Mutations in a minibinder directed at a bacterial PIN domain

The site on this bacterial PIN domain-containing protein posed a mixed chemical problem. It combined exposed strand edges, whose backbone groups need hydrogen-bond partners, with aliphatic and aromatic patches bordered by charged side chains. A binder had to cover the nonpolar surface without stranding the polar groups. All structures and binding effects described here were inferred by computation, and none was observed experimentally.

Target sequence: MIVTTDEVLTEFLAFCASDPRLRLEAVLAVQDILDSSGVRVVPQTHSSFLSGLELYRARPDKGYSLTDCISMHLMRTEGLTDVLTNDYHFRQEGFRPLFKS

Starting binder sequence: GVSYKEIAKEIRRLFPVADDPILAVEIAKKAFNIVTENADDPEAKEMKKEVGEEFDKKLEELKEEKANQ

This is the structural model for those sequences.
């Protein structure tokens, strides 16, 4: 089982939004993820937003996005420790990136 | 423009939670190939090859670790 979130998918689409070579292909990639067996997409909720905001507030010296905070809260709630991203933010909160670079 | 290495990094952010790391890398690689399908210039082809090799190397490592359990 792989878990992702509406917030992460939203940020990915925002990253691709202004590049006409990527914009439509990014939709196809997201649709493929949504249709993939073994992937659970956790919907945005006001509760997850507020939980992420609490971590955001608690770390005034870090550069974590709200999306990072929501993902980190979800991982802690579900007891998950591994992540594909090599973003140092996740290592700072005790998670394990699978890629080194 | 957006670099293809940055696209790969953003795709890996799609999976901040992974309890099946082989499947996670396979889905990330597929997503990268979908997003970059129309990038055909020589520099893009070289960067896509480099990124693809990085995914394949990680898959090889993970499959070897599983086989040794």
């Amino acid at each position: 089982m792989i878990v992702t979130t509406d917030e992460v998918l939203t940020e990915f689409l925002a990253f691709c939004a202004s590049d006409p070579r990527l914009r439509l292909e990014a939709v196809l990639a997201v649709q493929d993820i949504l249709d993939s067996s073994g992937v659970r997409v956790v919907p945005q909720t006001h509760s997850s937003f507020l939980s992420g905001l609490e971590l955001y507030r608690a770390r005034p010296d870090k550069g974590y996005s709200l999306t990072d905070c929501i993902s980190m809260h979800l991982m802690r709630t579900e007891g998950l420790t591994d992540v594909l991203t090599n973003d140092y933010h996740f290592r700072q909160e005790g998670f394990r990136p699978l890629f080194k670079s | 423009g957006v670099s293809y290495k940055e696209i790969a990094k953003e795709i890996r952010r799609l999976f901040p939670v992974a309890d099946d790391p082989i499947l996670a890398v396979e889905i990330a690689k597929k997503a990268f190939n979908i997003v970059t399908e129309n990038a055909d210039d020589p520099e893009a082809k070289e960067m896509k090859k480099e990124v693809g090799e990085e995914f394949d190397k990680k898959l090889e490592e993970l499959k070897e670790e599983k086989a040794n359990q």

The 69-residue binder had three helices, with a short strand after the first that lay against the target's backbone. Each round mutated the working design, the best so far, and was compared with it. Mutations always refer to the binder.

Round 1 tested K58I in the third helix, where the lysine had hydrogen-bonded to the backbone of target L98 and rested against target F99. The mutation was predicted to be neutral and was not kept. Isoleucine lost the hydrogen bond but touched both residues, so nonpolar contact may have offset the loss.

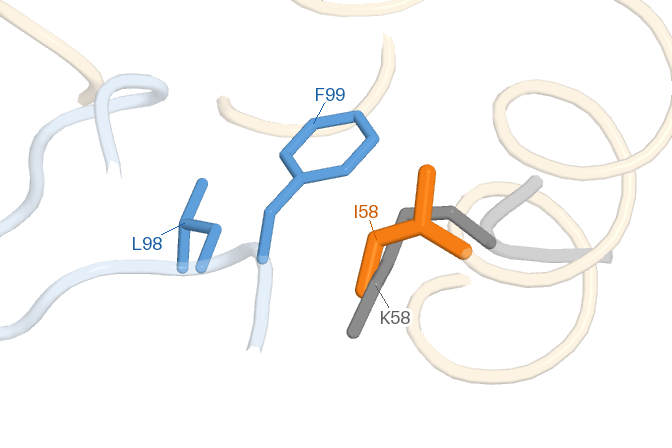
K58I beside target L98 and F99, with the old side chain in gray, the new one in orange and target residues in blue. Only one of the repeated predictions is pictured each time, with dashes for its possible hydrogen bonds; the discussion ignores those that don't recur across predictions.

Round 2 combined V2A+Y4F. Binder V2, in the N-terminal loop, had contacted target F15 and L22, and binder Y4 had hydrogen-bonded to target R21. Predicted binding was essentially unchanged, and the pair was set aside. Alanine retained target F15 and made a backbone hydrogen bond to target R21, which phenylalanine only grazed. The tyrosine hydroxyl therefore seemed replaceable.

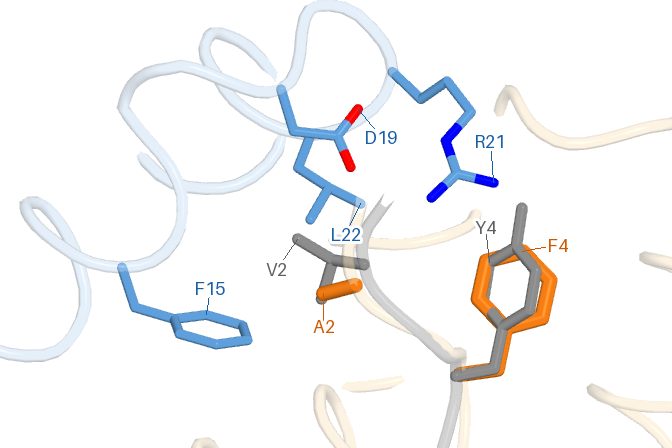
V2A+Y4F with target F15, D19, R21 and L22.

In round 3, E6V+A24V altered a first-helix glutamate that had skimmed target F15 and a second-helix alanine lying against target I2 and L84. Together they were predicted to diminish binding and were discarded. Binder V6 gained contact with target F15, and V24 kept the alanine's partners. The contacts did not explain the decline, though valine's weak helix propensity may have contributed.

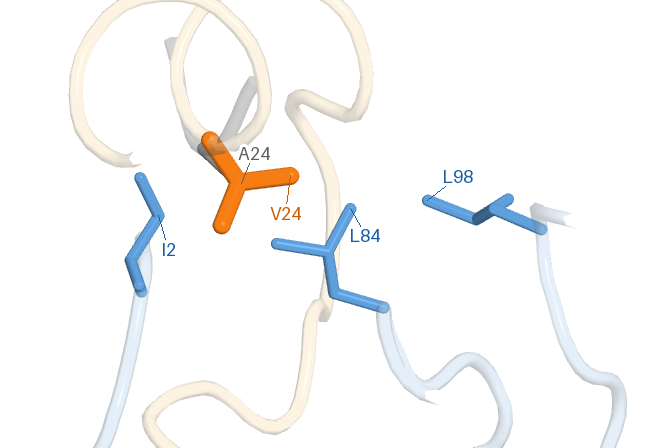
A24V with target I2, L84 and L98.

Round 4 introduced L14T+D20M. Binder L14, ending the first helix, had nestled against target V8, L9 and F12 while its backbone bonded to target T4; binder D20 had only brushed target M1 and I2. The pair was predicted to be deleterious and was dropped. Threonine preserved the backbone bond but, of the three nonpolar partners, reached only V8, and methionine added little. Lost hydrophobic contact was a plausible cause, although the two mutations were not separated here.

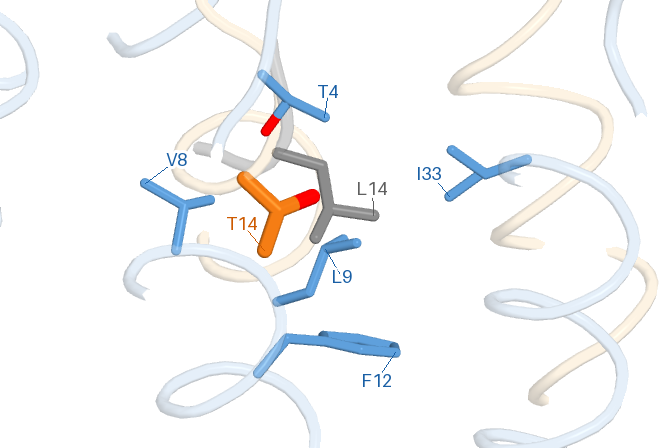
L14T with target T4, V8, L9, F12 and I33.

Round 5, L14Q+D19M, changed the same leucine along with a loop aspartate whose backbone had paired with target M1. This combination was predicted to diminish binding greatly and was rejected. The binder could not be placed reliably, so no new contacts could be read. A polar amide in a nonpolar patch might have been responsible, as might a disturbed loop.

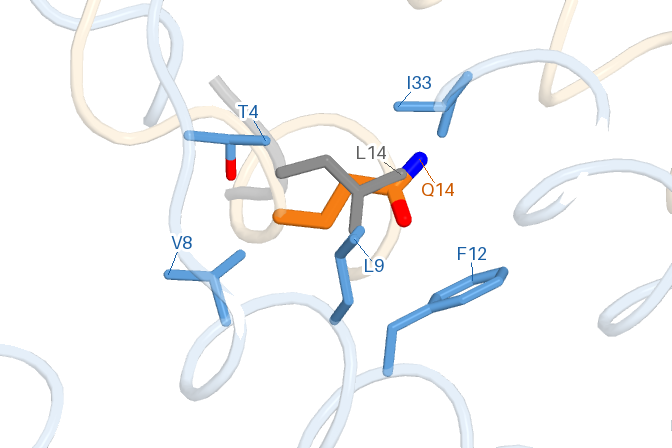
L14Q with target T4, V8, L9, F12 and I33.

Round 6 made D19V+D20F, replacing both loop aspartates, which had lain by target M1 and I2. The predicted effect was strongly deleterious, and neither mutation was kept. Again the models gave no trustworthy arrangement of the complex. Aspartates often stabilize turns and helix starts, so hydrophobic replacements may have upset the loop leading out of the strand.

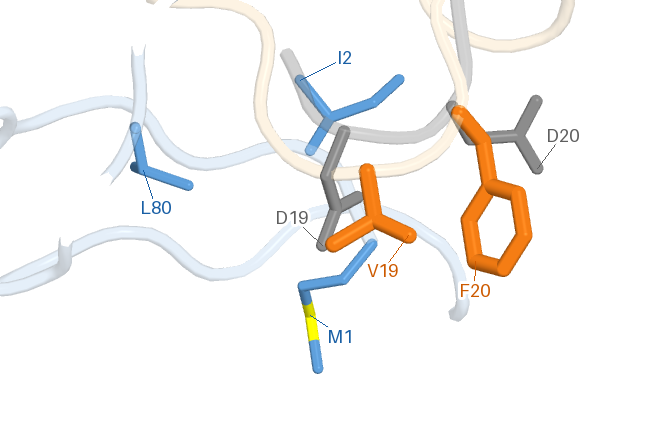
D19V+D20F with target M1, I2 and L80.

Round 7 examined N38K, at a loop asparagine that had hydrogen-bonded to target E25. It was predicted to leave binding about the same and was not adopted. Lysine touched E25 without forming a salt bridge. Binder D41 gained a salt bridge with target R21, while binder R12 lost its bond to target S101, suggesting an even exchange.

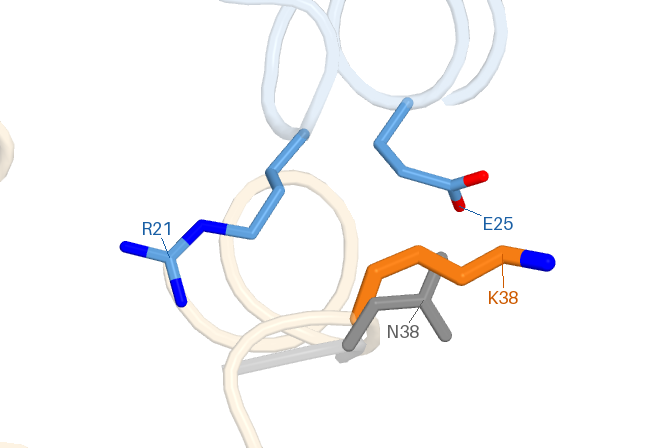
N38K with target R21 and E25.

Round 8 paired I7V+R12V in the first helix. The isoleucine had contacted target L22; the arginine had lain along target L84 and F99 and bonded to the backbone of target S101. The prediction was neutral, leaving the working design as it was. Binder V7 nearly lost touch with the target, whereas V12 met target L84, T85 and F99. A positive charge at position 12 thus appeared dispensable.

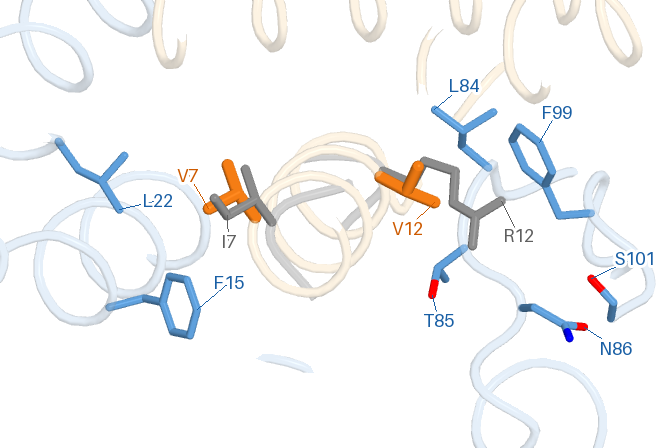
I7V+R12V with target F15, L22, L84, T85, F99 and S101.

In round 9, E10M replaced a first-helix glutamate resting against target F12 and F15. No appreciable change in binding was predicted, and the glutamate stayed. Methionine kept both aromatic partners and added target E11. The carbon portion of glutamate may already have supplied the useful contact.

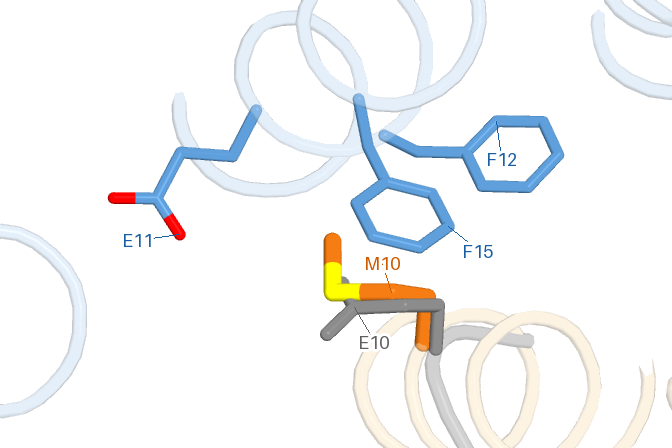
E10M with target E11, F12 and F15.

Round 10 tested Y4Q+R12K, removing the tyrosine bonded to target R21 and the arginine that had reached target L84, F99 and S101. The pair was predicted to boost binding and entered the working design. Glutamine made no persistent target contact. Lysine kept L84 and F99 and gave up the S101 bond, while its backbone paired with that of target T85. This main-chain bond may have seated the helix better, but neither mutation could be credited alone.

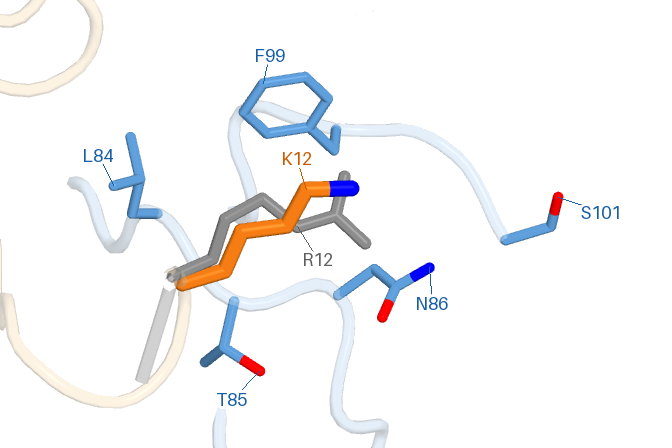
R12K with target L84, T85, F99 and S101.

Round 11 placed F15P in the binder's strand. The phenylalanine had contacted target I2, I33 and L84, also pairing with the backbone of L84. Proline was predicted to be deleterious and was not retained. Only side-chain contact with L84 survived. Proline lacks both an amide hydrogen and the reach of an aromatic ring, which probably cost strand pairing and hydrophobic burial together.

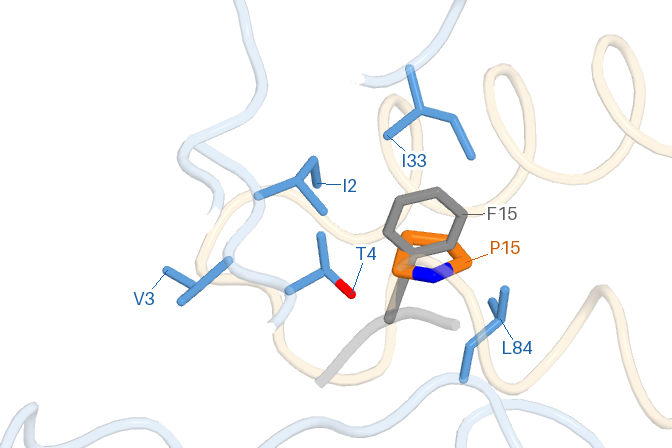
F15P with target I2, V3, T4, I33 and L84.

Round 12 combined V2I+K30R. The valine had touched target F15 and L22, and the second-helix lysine had formed a salt bridge with target D32. These mutations were predicted to be beneficial, and both were carried forward. Isoleucine kept the same partners, while arginine maintained the salt bridge and added a hydrogen bond to target S36. The guanidinium group's ability to engage neighboring acceptors offered one explanation, and the larger aliphatic side chain another.

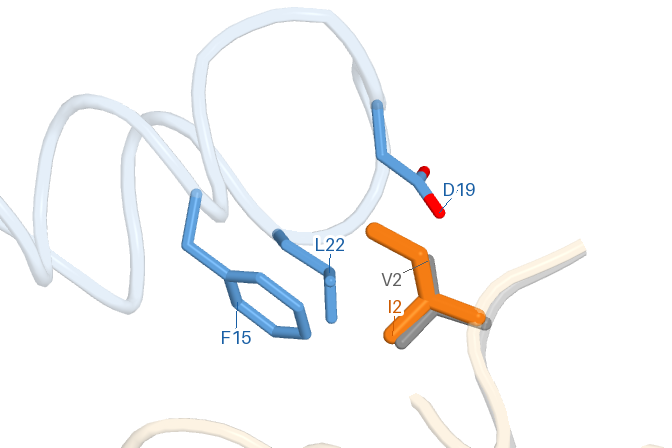
V2I with target F15, D19 and L22.

Round 13 made F15M+V17L in the strand. Binder F15 had contacted target I2, I33 and L84; binder V17, in this working design, had paired with the backbone of target D82 and touched target V83, L84 and L98. A large loss of binding was predicted, and the pair was discarded. Methionine lost I33 and the backbone bond to L84. Leucine instead paired with target V3, near target L74, M75 and L80, suggesting that the strand had shifted. Either substitution could have contributed.

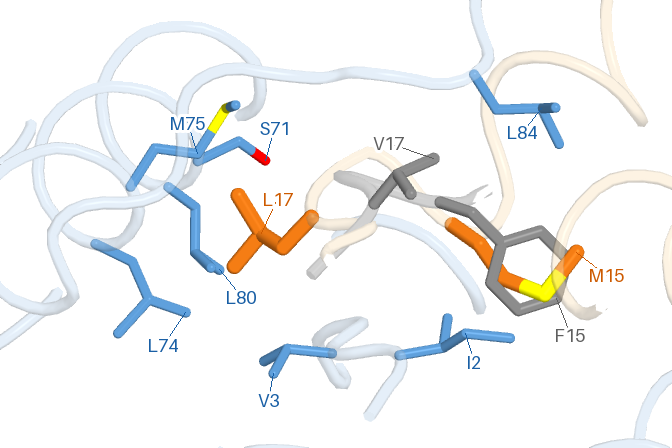
F15M+V17L with target I2, V3, L74, M75, L80 and L84.

In round 14, V25L+R30V changed a second-helix valine against target F99 and the arginine engaging target D32 and S36. The pair was predicted to diminish binding and was left out. Leucine still met F99, but binder V30 scarcely reached D32. Loss of the salt bridge and hydrogen bond seemed the likelier cause, though a poor fit of the leucine was not excluded.

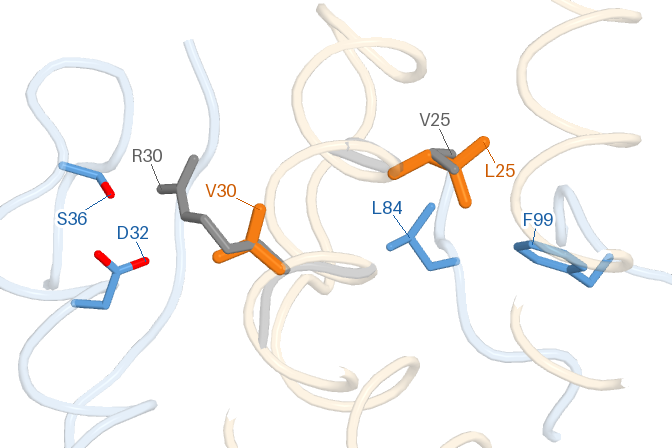
V25L+R30V with target D32, S36, L84 and F99.

Round 15 applied L14T alone to the leucine lying against target V8, L9 and F12. It was predicted to be deleterious, so leucine remained. As in round 4, threonine kept the T4 backbone bond and V8 but lost L9 and F12; binder E10 also approached the like-charged target E11. This mutation therefore sufficed for a predicted loss, probably because a short, polar side chain covered the patch poorly.

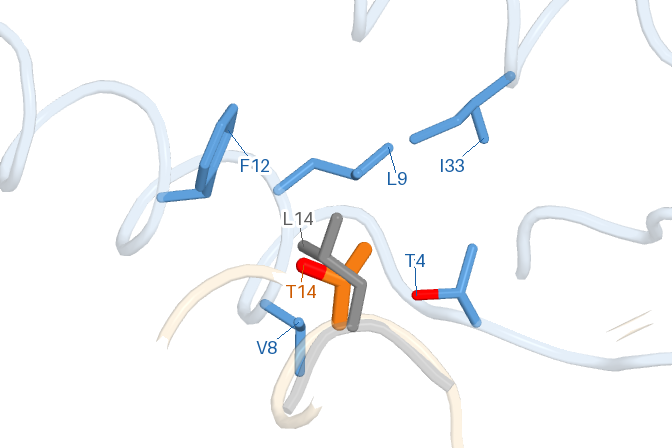
L14T with target T4, V8, L9, F12 and I33.

Round 16 tested L14W+L23S, changing that leucine and a second-helix leucine that had rested on target G38. Binding was predicted to diminish, and neither was adopted. Tryptophan kept the original partners and extended to target A29, V30 and I33, while serine left G38 and only brushed target I2. Binder D19 lost a hydrogen bond to target M1. The indole may have crowded the site, or the serine may have outweighed any benefit.

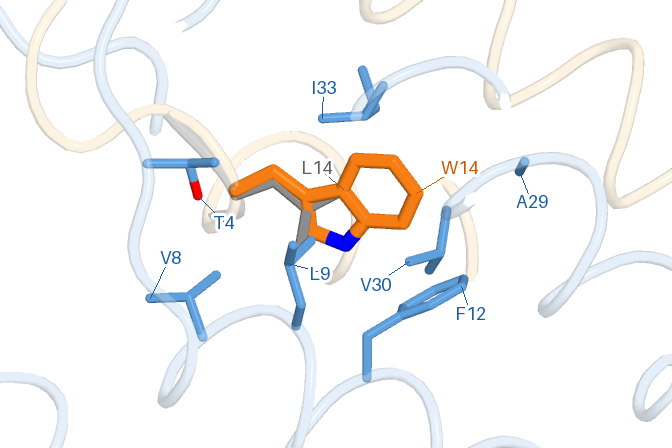
L14W with target T4, V8, L9, F12, A29, V30 and I33.

Round 17 introduced P16A in the strand, where the proline by then paired with the backbone of target V3 and touched target M75. The mutation was predicted to boost binding and joined the working design. Alanine kept both interactions. Binder A18 gained backbone pairing with target M1, although binder R13 lost its salt bridge to target E11. Removing the proline ring may have let the strand adopt a more regular geometry.

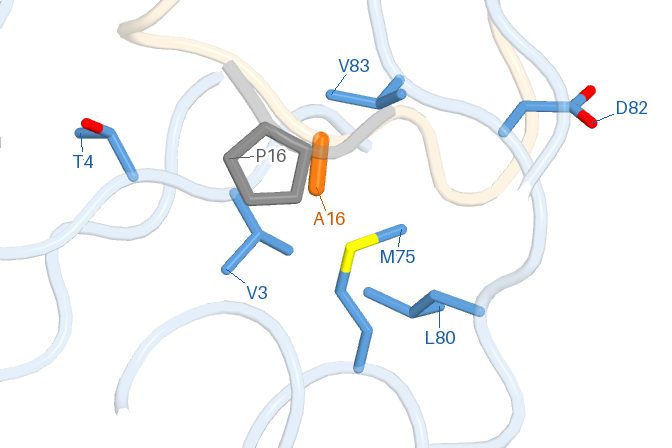
P16A with target V3, T4, M75, L80, D82 and V83.

The best design overall carried V2I+Y4Q+R12K+P16A+K30R. It was predicted to bind far better than the starting design, with a confidently modelled interface.

Final binder sequence: GISQKEIAKEIKRLFAVADDPILAVEIAKRAFNIVTENADDPEAKEMKKEVGEEFDKKLEELKEEKANQ

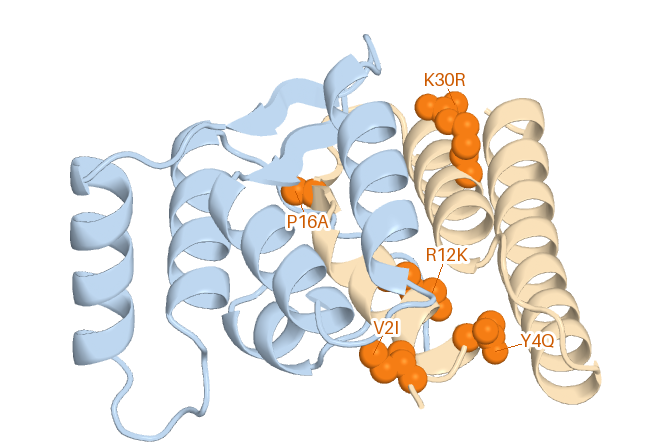
The final complex, with the target in pale blue, the binder in pale orange and side chains that differ from the start as orange spheres.

Taken together, the predictions favored a binder whose positions 12 to 19 offered backbone hydrogen bonds to target M1, V3, T4, D82, L84 and T85. Within this stretch they favored leucine at 14 against target V8, L9 and F12, phenylalanine at 15 against target I2, I33 and L84, and alanine over proline at 16. Valine at 17 and aspartates at 19 and 20 were best left in place, although these were changed only in pairs.

Around that core, the favored design had arginine at 30 for target D32 and S36, an aliphatic residue at 2 for target F15 and L22, and lysine at 12 beside target T85 and F99. Binder positions 4, 10, 38 and 58 tolerated the replacements tried. The predictions argued against proline at 15 or 16 and threonine at 14 and, less directly, against glutamine or tryptophan at 14, hydrophobic replacements at 19 and 20, and loss of the positive charge at 30. Additional nonpolar contact did not by itself ensure better predicted binding.